The target is a protein from a Bdellovibrionales bacterium, annotated as an NTP pyrophosphohydrolase MazG putative catalytic core domain-containing protein. The stretch modelled here may be one domain of it. MazG-type enzymes cut nucleoside triphosphates, releasing pyrophosphate.

Target sequence: MSDTRLKEIYDRVDNLIKQLRSSGRDDDSKNLYEAKHYNYTASEILYEVLLALEKIEATNSKLNIRDLEVVKLKQDIKKIMHS

The site is mostly helical. Its helices offer the target's acidic Glu34, Glu44 and Glu48, the basic Lys55, the aromatic Tyr47, and a nonpolar group that includes Leu6, Ala42, Leu46, Leu51, Ile80 and Met81. A loop adds the target's Tyr38, Asn39 and Tyr40.

The binder is a nanobody, a single antibody domain that grips mainly through three loops, CDR1 to CDR3. Residues are numbered sequentially along each chain.

Starting binder sequence: QVQLQESGGGLVQAGGSLRLSCAASGSISSFFRMGWYRQAPGKQRELVAAINRRGRLDYANSVKGRFTISRDNAANTVYLQMNSLKPEDTAVYYCNVAVVKGKYSIEEYWGQGTQVTVSS

Modelled complex:
């Protein structure tokens, strides 16, 4: 079960990276890409991805589709890290 | 288990500089991220700067170009050089470290905080 949820999380992170880049949010996209791809273990990846998502959320005060996925993804990562 | 010792805070005039230090005790080969957060009265704690064990840097936009984080891996010590200080940089600055504890878990350790006050 954890492998399946982890794979889903990683796929959603990859999709968000692409969406951020295509919408001109290059710094956010780069930060999230590095969090996922430049860390070694699941705990390191999830932790750094969570921090990157929090930074994205903190700089955006208005909702849009990408911001809603940021919120949901952050919540789902926390569930894995605390389960 | 991890003890953090902070130093370098104080009172400084706007435009001035300060250097913060945070030394972590013990041998921490699994020590993967160290950094600084700050909290002003009535505000949420926010990231200032962090560095991971591979040298990856993360800065708040508000401090980029003015603050520099660096790490002495042999001493398990992180430094924050703060230049061109502004009154809005006034806050308690906390050292933070992250240690891998399990497949999905991270343990964080926090210093007691050091006050930085920038007078106008």
């Amino acid at each position: 079960m954890s492998d399946t949820r982890l794979k889903e999380i990683y796929d959603r992170v990859d999709n968000l990276i692409k969406q951020l880049r295509s919408s001109g949010r290059d710094d956010d996209s780069k930060n999230l890409y590095e969090a996922k791809h430049y860390n070694y273990t699941a705990s390191e990846i999830l932790y750094e991805v969570l921090l990157a998502l929090e930074k994205i959320e903190a700089t955006n005060s208005k909702l849009n589709i990408r911001d809603l996925e940021v919120v949901k993804l952050k919540q789902d990562i926390k569930k894995i890290m605390h389960s | 288990q991890v003890q953090l010792q902070e130093s370098g805070g104080g009172l400084v005039q706007a435009g001035g500089s300060l250097r913060l230090s945070c030394a972590a005790s013990g041998s921490i080969s699994s020590f993967f991220r160290m950094g600084w957060y700050r909290q002003a009265p009535g505000k949420q704690r926010e990231l200032v700067a962090a560095i991971n064990r591979r040298g990856r840097l993360d800065y708040a936009n508000s401090v980029k170009g003015r603050f520099t984080i660096s790490r002495d891996n042999a001493a398990n010590t992180v430094y924050l050089q703060m230049n061109s200080l502004k009154p809005e940089d006034t806050a308690v600055y906390y050292c933070n470290v992250a240690v891998v504890k399990g497949k999905y878990s991270i343990e964080e350790y926090w210093g007691q905080g050091t006050q930085v006050t920038v007078s106008s």

In the starting model, binder Arg33, Arg53 and Arg56 pair with the target's glutamates, and binder Asp58 pairs with the target's Lys55. In CDR3, binder Tyr104 and Ile106 rest against the less polar part of the site. Every structure and every ranking below is computed; nothing has been measured at the bench.

Variant 1: positions 32 and 107

The swaps are phenylalanine 32 to isoleucine in CDR1 and glutamate 107 to valine in CDR3. The pair ranks higher than the start and becomes the current lead. Phe32 lies against the target's Glu44, Tyr47 and Glu48; Ile32 keeps the first two. Residue 107 has no steady target contact either way. Elsewhere, binder Tyr104 gains the target's Leu46 while binder Ile106 loses Met81. These mixed changes don't explain the gain.

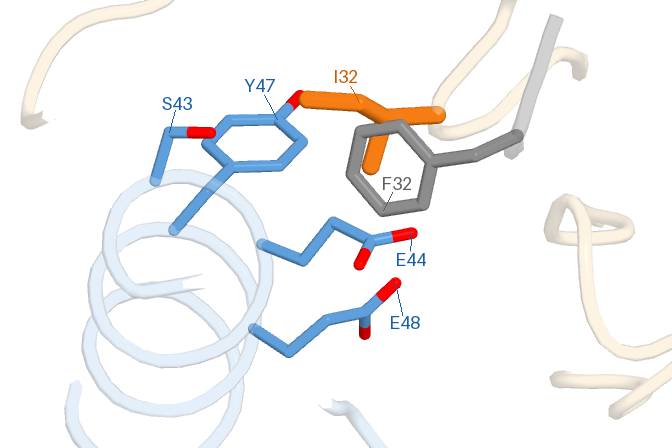
Close-up of phenylalanine 32 to isoleucine, with the old side chain gray, the new one orange, and the target's Ser43, Glu44, Tyr47 and Glu48 blue. These views use one predicted model apiece and draw its polar contacts as dashes; the text goes by what most predictions agree on, which may be fewer bonds.

Variant 2: positions 52 and 106

Asparagine 52 becomes threonine in CDR2, and isoleucine 106 becomes valine in CDR3. Together they are predicted to improve binding, and the variant takes over as the current lead. Residue 52 only grazes the target before and after. Val106 stays against the target's Tyr47 and also reaches Met81, a nonpolar match that may contribute to the gain.

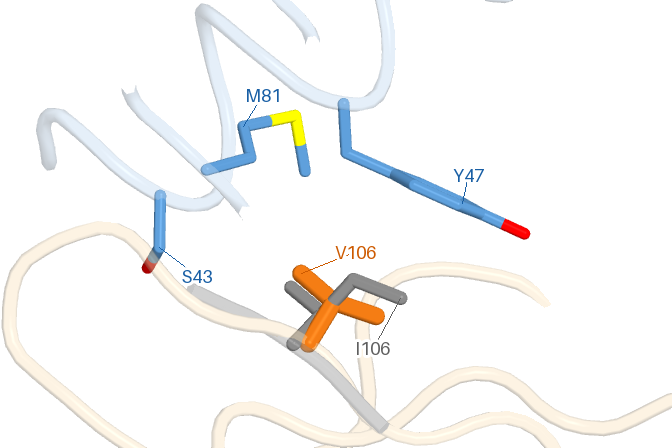
Close-up of isoleucine 106 to valine beside the target's Ser43, Tyr47 and Met81.

Variant 3: positions 54 and 56

Two CDR2 swaps, arginine 54 to leucine and arginine 56 to leucine, rank lower than the current lead, which stays. Arg54 forms a salt bridge with the target's Glu44, and Arg56 with Glu34 and Glu48. Leu54 still rests on the target's Tyr40, and Leu56 on Glu34 and Tyr38, but the salt bridges are gone. The likely reason is that leucine has no charge to offer these glutamates.

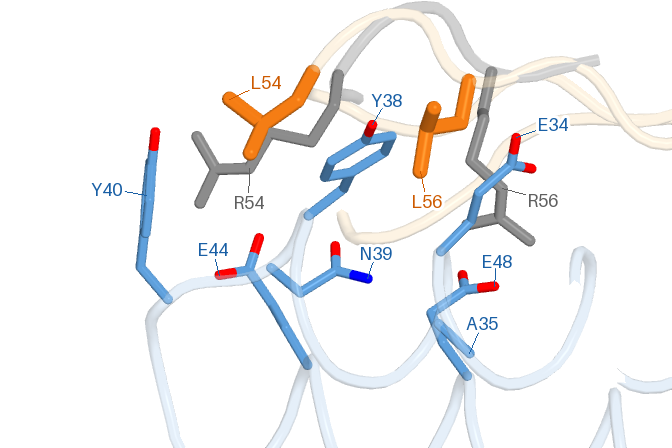
Close-up of arginine 54 to leucine and arginine 56 to leucine, near the target's Glu34, Tyr38, Tyr40, Glu44 and Glu48.

Variant 4: positions 33 and 105

Arginine 33 to lysine in CDR1 and serine 105 to alanine in CDR3 together rank far lower, so the current lead stands. Arg33 lies against the target's Tyr47 and Leu51 and forms a salt bridge with Glu48; Ser105 has only slight contact with Ser43 and Met81. The variant's placement is too uncertain to read new contacts. Lysine keeps the positive charge, so charge alone may not be enough at 33, though the alanine could share the blame.

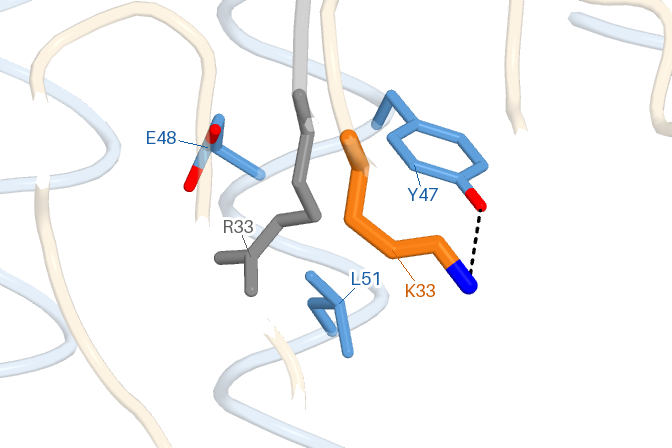
Close-up of arginine 33 to lysine, with the target's Tyr47, Glu48 and Leu51.

Variant 5: positions 59 and 104

With tyrosine 59 to histidine in CDR2 and tyrosine 104 to arginine in CDR3, the variant is predicted to impair binding; the current lead is kept. The hydrogen bond from residue 59's backbone to the target's Lys55 survives. Tyr104 sits against the target's Met1, Ala42, Leu46 and Ile80, whereas Arg104 keeps only the last two. A charged side chain probably suits this nonpolar patch poorly.

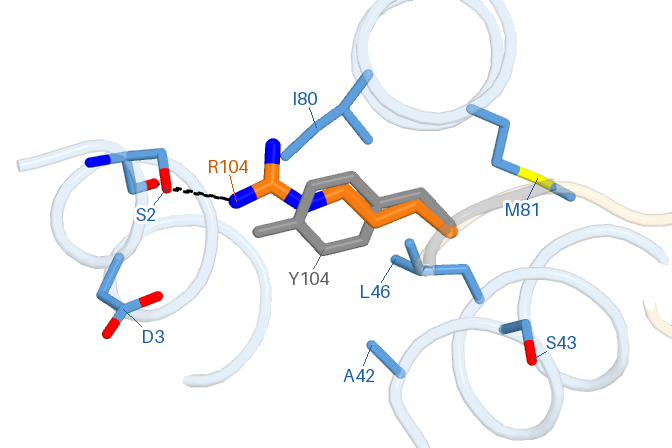
Close-up of tyrosine 104 to arginine, around the target's Ala42, Leu46, Ile80 and Met81.

Variant 6: positions 32 and 100

Isoleucine 32 to tyrosine and valine 100 to asparagine rank far lower as a pair, and the current lead remains. On paper the contacts grow: Tyr32 hydrogen-bonds to the target's Asn39 and Glu48 and still rests against the helix, while Asn100 hydrogen-bonds to the target's Ser43. Binder Arg54, however, loses its salt bridge with Glu44. That loss may matter, but the contacts don't account for so large a drop.

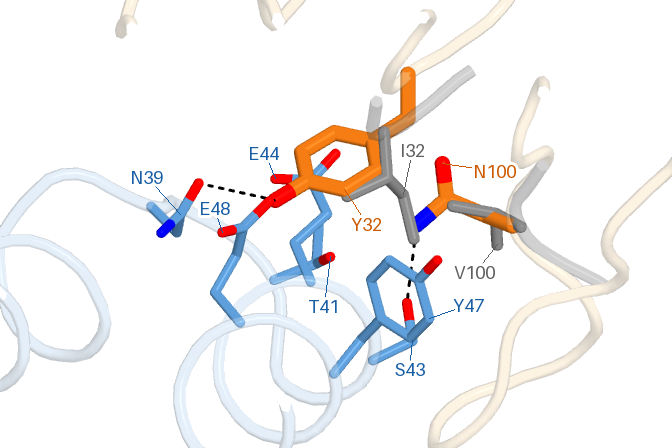
Close-up of isoleucine 32 to tyrosine and valine 100 to asparagine, with the target's Asn39, Ser43, Glu44, Tyr47 and Glu48.

Variant 7: positions 54 and 105

Arginine 54 to glutamate and serine 105 to threonine give a variant that ranks lower, leaving the current lead in place. Glu54 still touches the target's Tyr40 but now sits close to Glu44, so a salt bridge gives way to two like charges, a plausible cause of the drop. Thr105 gains a hydrogen bond to the backbone of the target's Met81, while the backbone bond between binder Lys103 and the target's Ser43 disappears.

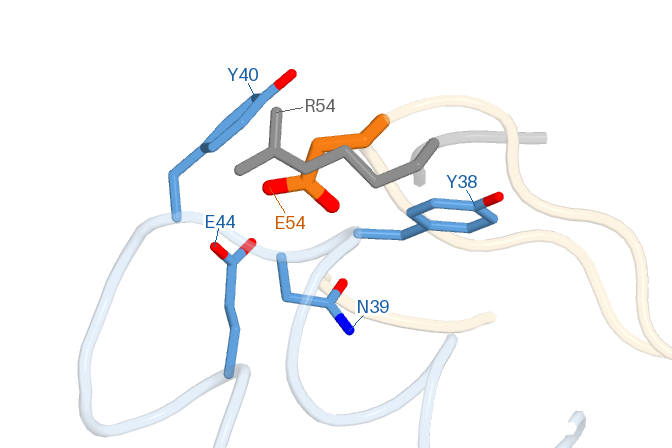
Close-up of arginine 54 to glutamate, near the target's Tyr38, Asn39, Tyr40 and Glu44.

Variant 8: positions 58 and 98

Here aspartate 58 becomes arginine in CDR2 and alanine 98 becomes isoleucine in CDR3. Binding is predicted to be far worse, and the current lead holds. Asp58 forms a salt bridge with the target's Lys55, and Ala98 rests on Tyr47. No trustworthy placement emerges for the variant. Arginine would bring a second positive charge towards Lys55, which may be part of the problem; the bulkier isoleucine can't be cleared.

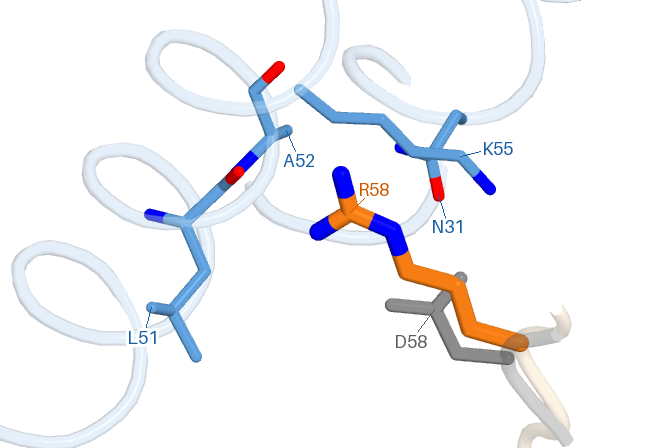
Close-up of aspartate 58 to arginine, the variant laid onto the earlier design's pose, with the target's Asn31, Leu51, Ala52 and Lys55.

Variant 9: positions 104 and 105

Tyrosine 104 to phenylalanine and serine 105 to leucine rank lower together, so the current lead is unchanged. Phe104 keeps all of tyrosine's neighbors on the target: Met1, Ala42, Leu46 and Ile80. Leu105 gains little, just grazing Met81. The backbone bond from binder Lys103 to the target's Ser43 is lost, which may explain some of the drop.

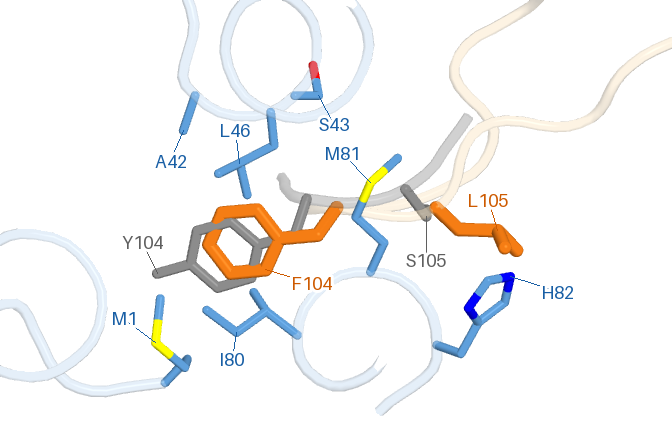
Close-up of tyrosine 104 to phenylalanine and serine 105 to leucine, with the target's Met1, Ala42, Leu46, Ile80 and Met81.

Variant 10: positions 52 and 104

Threonine 52 to isoleucine and tyrosine 104 to aspartate are predicted to impair binding severely; the current lead stays. The whole binder shifts. Asp104 leaves the nonpolar patch for the target's Thr41 and Ser43, and binder Arg54 and Arg56 lose their salt bridges with Glu44 and Glu48. A small, charged aspartate likely can't replace tyrosine among nonpolar neighbors.

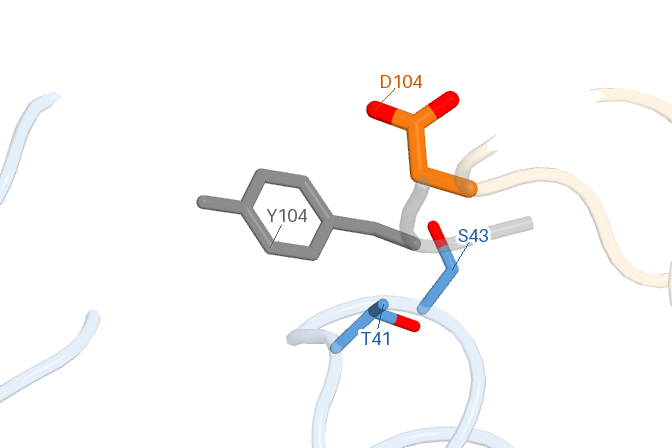
Close-up of tyrosine 104 to aspartate, the old binder laid onto the new pose, with the target's Thr41 and Ser43.

Variant 11: positions 54 and 102

Arginine 54 to proline and glycine 102 to alanine rank lower, and the current lead survives. Pro54 makes only passing contact with the target's Tyr38, Asn39 and Tyr40, and has no charge to pair with Glu44. Ala102 grazes Ser43 much as glycine does, but the backbone bond from neighboring Lys103 to Ser43 goes missing. Either change could contribute.

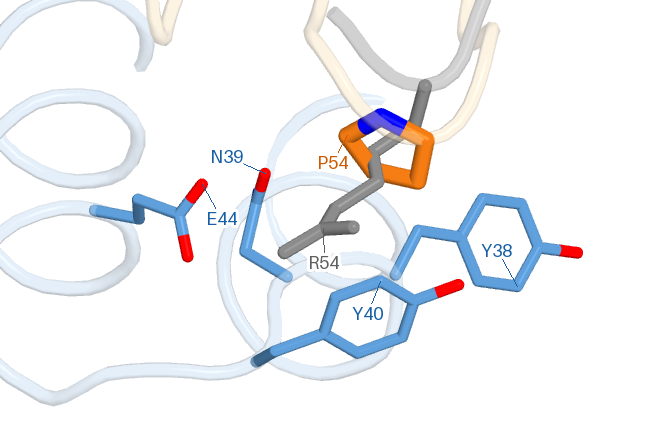
Close-up of arginine 54 to proline, with the target's Tyr38, Asn39, Tyr40 and Glu44.

Variant 12: positions 58 and 106

Aspartate 58 to serine and valine 106 to asparagine rank far lower than the current lead, which is retained. The model again fails to settle on a placement. Serine lacks the charge that pairs with the target's Lys55, and asparagine is a polar replacement for a valine resting on Tyr47 and Met81. Both are reasonable suspects, and nothing here separates them.

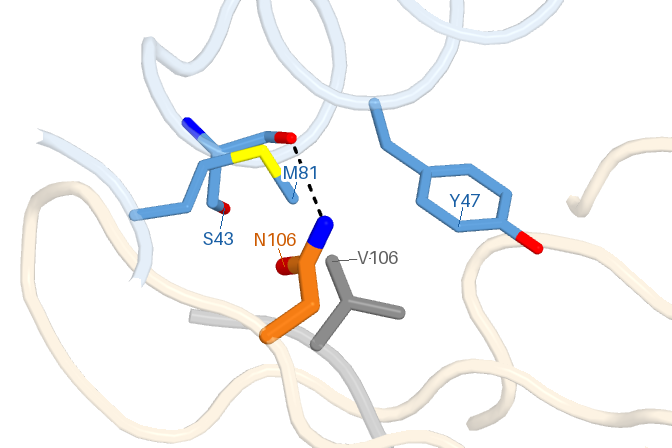
Close-up of valine 106 to asparagine, with the target's Ser43, Tyr47 and Met81.

Variant 13: positions 30, 54 and 100

Three swaps arrive together: serine 30 to asparagine, arginine 54 to tyrosine and valine 100 to proline. The variant ranks higher and becomes the current lead. Tyr54 gives up the salt bridge with the target's Glu44 but hydrogen-bonds to it, and spreads over Asn39, Tyr40 and Glu44. Residue 30 has no steady contact, and residue 100 still only brushes Ser43. Binder Ser105 now hydrogen-bonds to the backbone of Met81. Tyrosine's mix of aromatic surface and polar group plausibly helps, though the trio is untested apart.

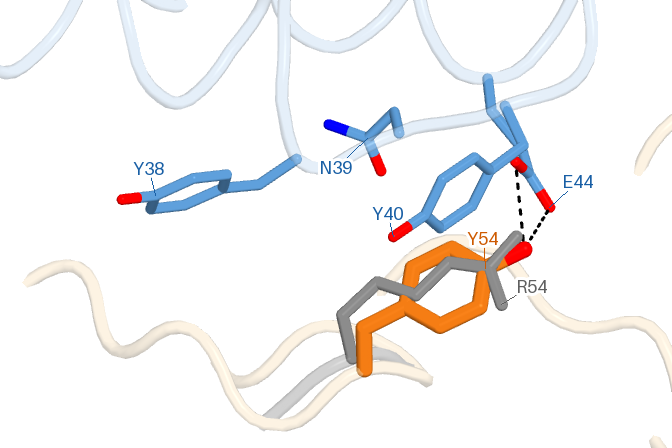
Close-up of arginine 54 to tyrosine, with the target's Tyr38, Asn39, Tyr40 and Glu44.

Variant 14: positions 32 and 108

Isoleucine 32 to phenylalanine and glutamate 108 to proline are predicted to impair binding, so the current lead stays. Phe32 trades the target's Tyr47 for Asn39. Pro108 loses glutamate's hydrogen bond to Tyr47 and most of its contact there. Binder Val106 also slips from Met81 to Ser43. Proline's inability to replace that hydrogen bond may contribute, but the swaps aren't separated.

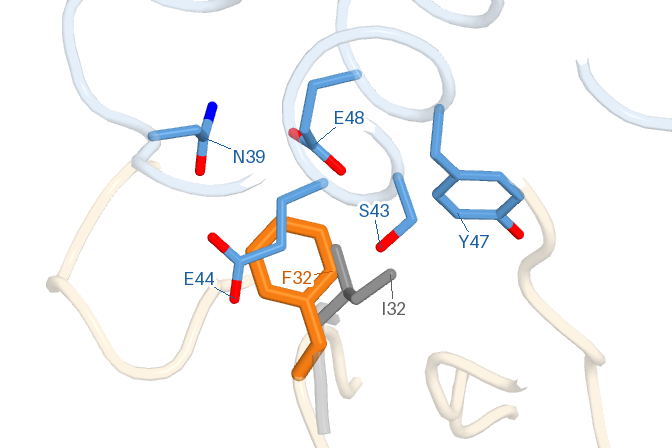
Close-up of isoleucine 32 to phenylalanine, with the target's Asn39, Ser43, Glu44, Tyr47 and Glu48.

Variant 15: positions 32 and 104

Isoleucine 32 to tyrosine, now paired with tyrosine 104 to valine, ranks far lower; the current lead is untouched. Tyr32 again gains hydrogen bonds to the target's Asn39 and Glu48. Val104 reaches Leu6, Leu46 and Ile80 but loses Ser2 and Ala42. Valine is nonpolar yet smaller than tyrosine, so it probably fills the patch less well.

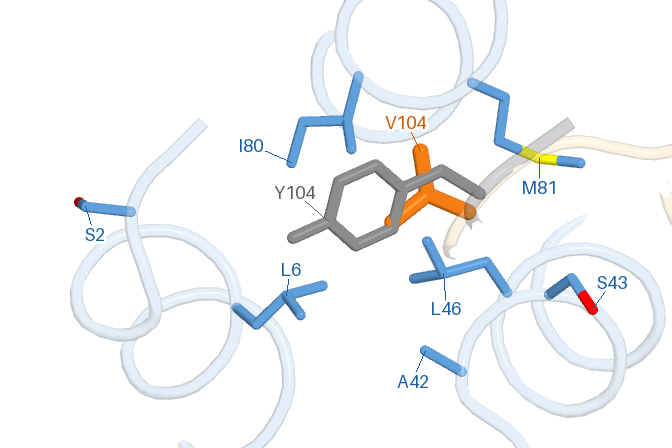
Close-up of tyrosine 104 to valine, with the target's Ser2, Leu6, Ala42, Leu46 and Ile80.

Variant 16: positions 104 and 108

Tyrosine 104 to phenylalanine and glutamate 108 to isoleucine leave the ranking essentially level, and the current lead is kept. Phe104 holds the same target neighbors: Ser2, Ala42, Leu46 and Ile80. Ile108 still rests on Tyr47 without glutamate's hydrogen bond. An aromatic ring seems to be enough at 104, barring some hidden offset between the two swaps.

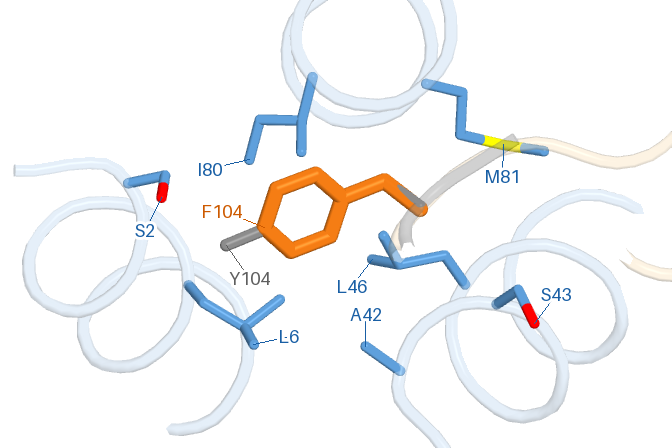
Close-up of tyrosine 104 to phenylalanine, with the target's Ser2, Ala42, Leu46 and Ile80.

Where the lead ends up

The best design is variant 13, which ranks far higher than the start and has a confidently predicted interface.

Final binder sequence: QVQLQESGGGLVQAGGSLRLSCAASGSISNFIRMGWYRQAPGKQRELVAAITRYGRLDYANSVKGRFTISRDNAANTVYLQMNSLKPEDTAVYYCNVAVPKGKYSVVEYWGQGTQVTVSS

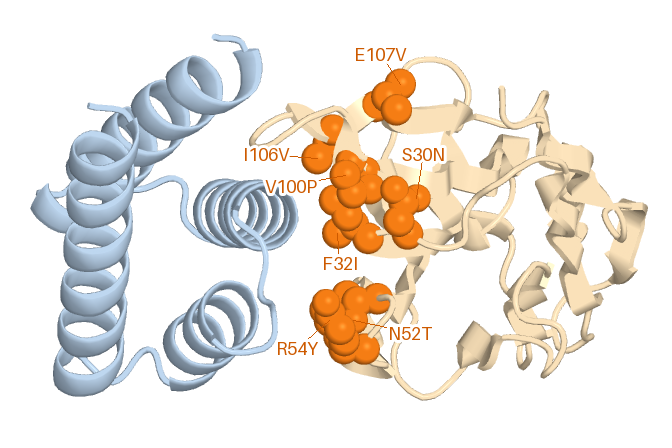
The whole final complex, target pale blue and binder pale orange, with the side chains that differ from the start shown as orange spheres.

What this target wants from a binder

The predictions favor matching each part of the site in kind. Facing the target's glutamates, they favor arginine at binder positions 33 and 56, although each was replaced only alongside another swap. At 54, tyrosine sits in the best design; arginine serves earlier leads, while variants with leucine, glutamate or proline rank lower. Aspartate at 58 looks important for meeting the target's Lys55, since both variants without it fall far, each with a second swap.

Against the nonpolar patch, position 104 favors a large aromatic side chain. Arginine, aspartate and valine all appear in lower-ranked variants; phenylalanine holds level in one pair and drops in another. Position 106 favors a modest nonpolar side chain such as valine. Position 32 favors isoleucine over phenylalanine or tyrosine, for reasons the contacts leave unclear.

Position 108 seems more tolerant: isoleucine passes where proline does not. It also looks wise to preserve the backbone bond between binder Lys103 and the target's Ser43, which is missing from three lower-ranked variants. Above all, the predictions advise against negative charge near Glu44, charge in the nonpolar patch, and counting new hydrogen bonds as proof of a better binder.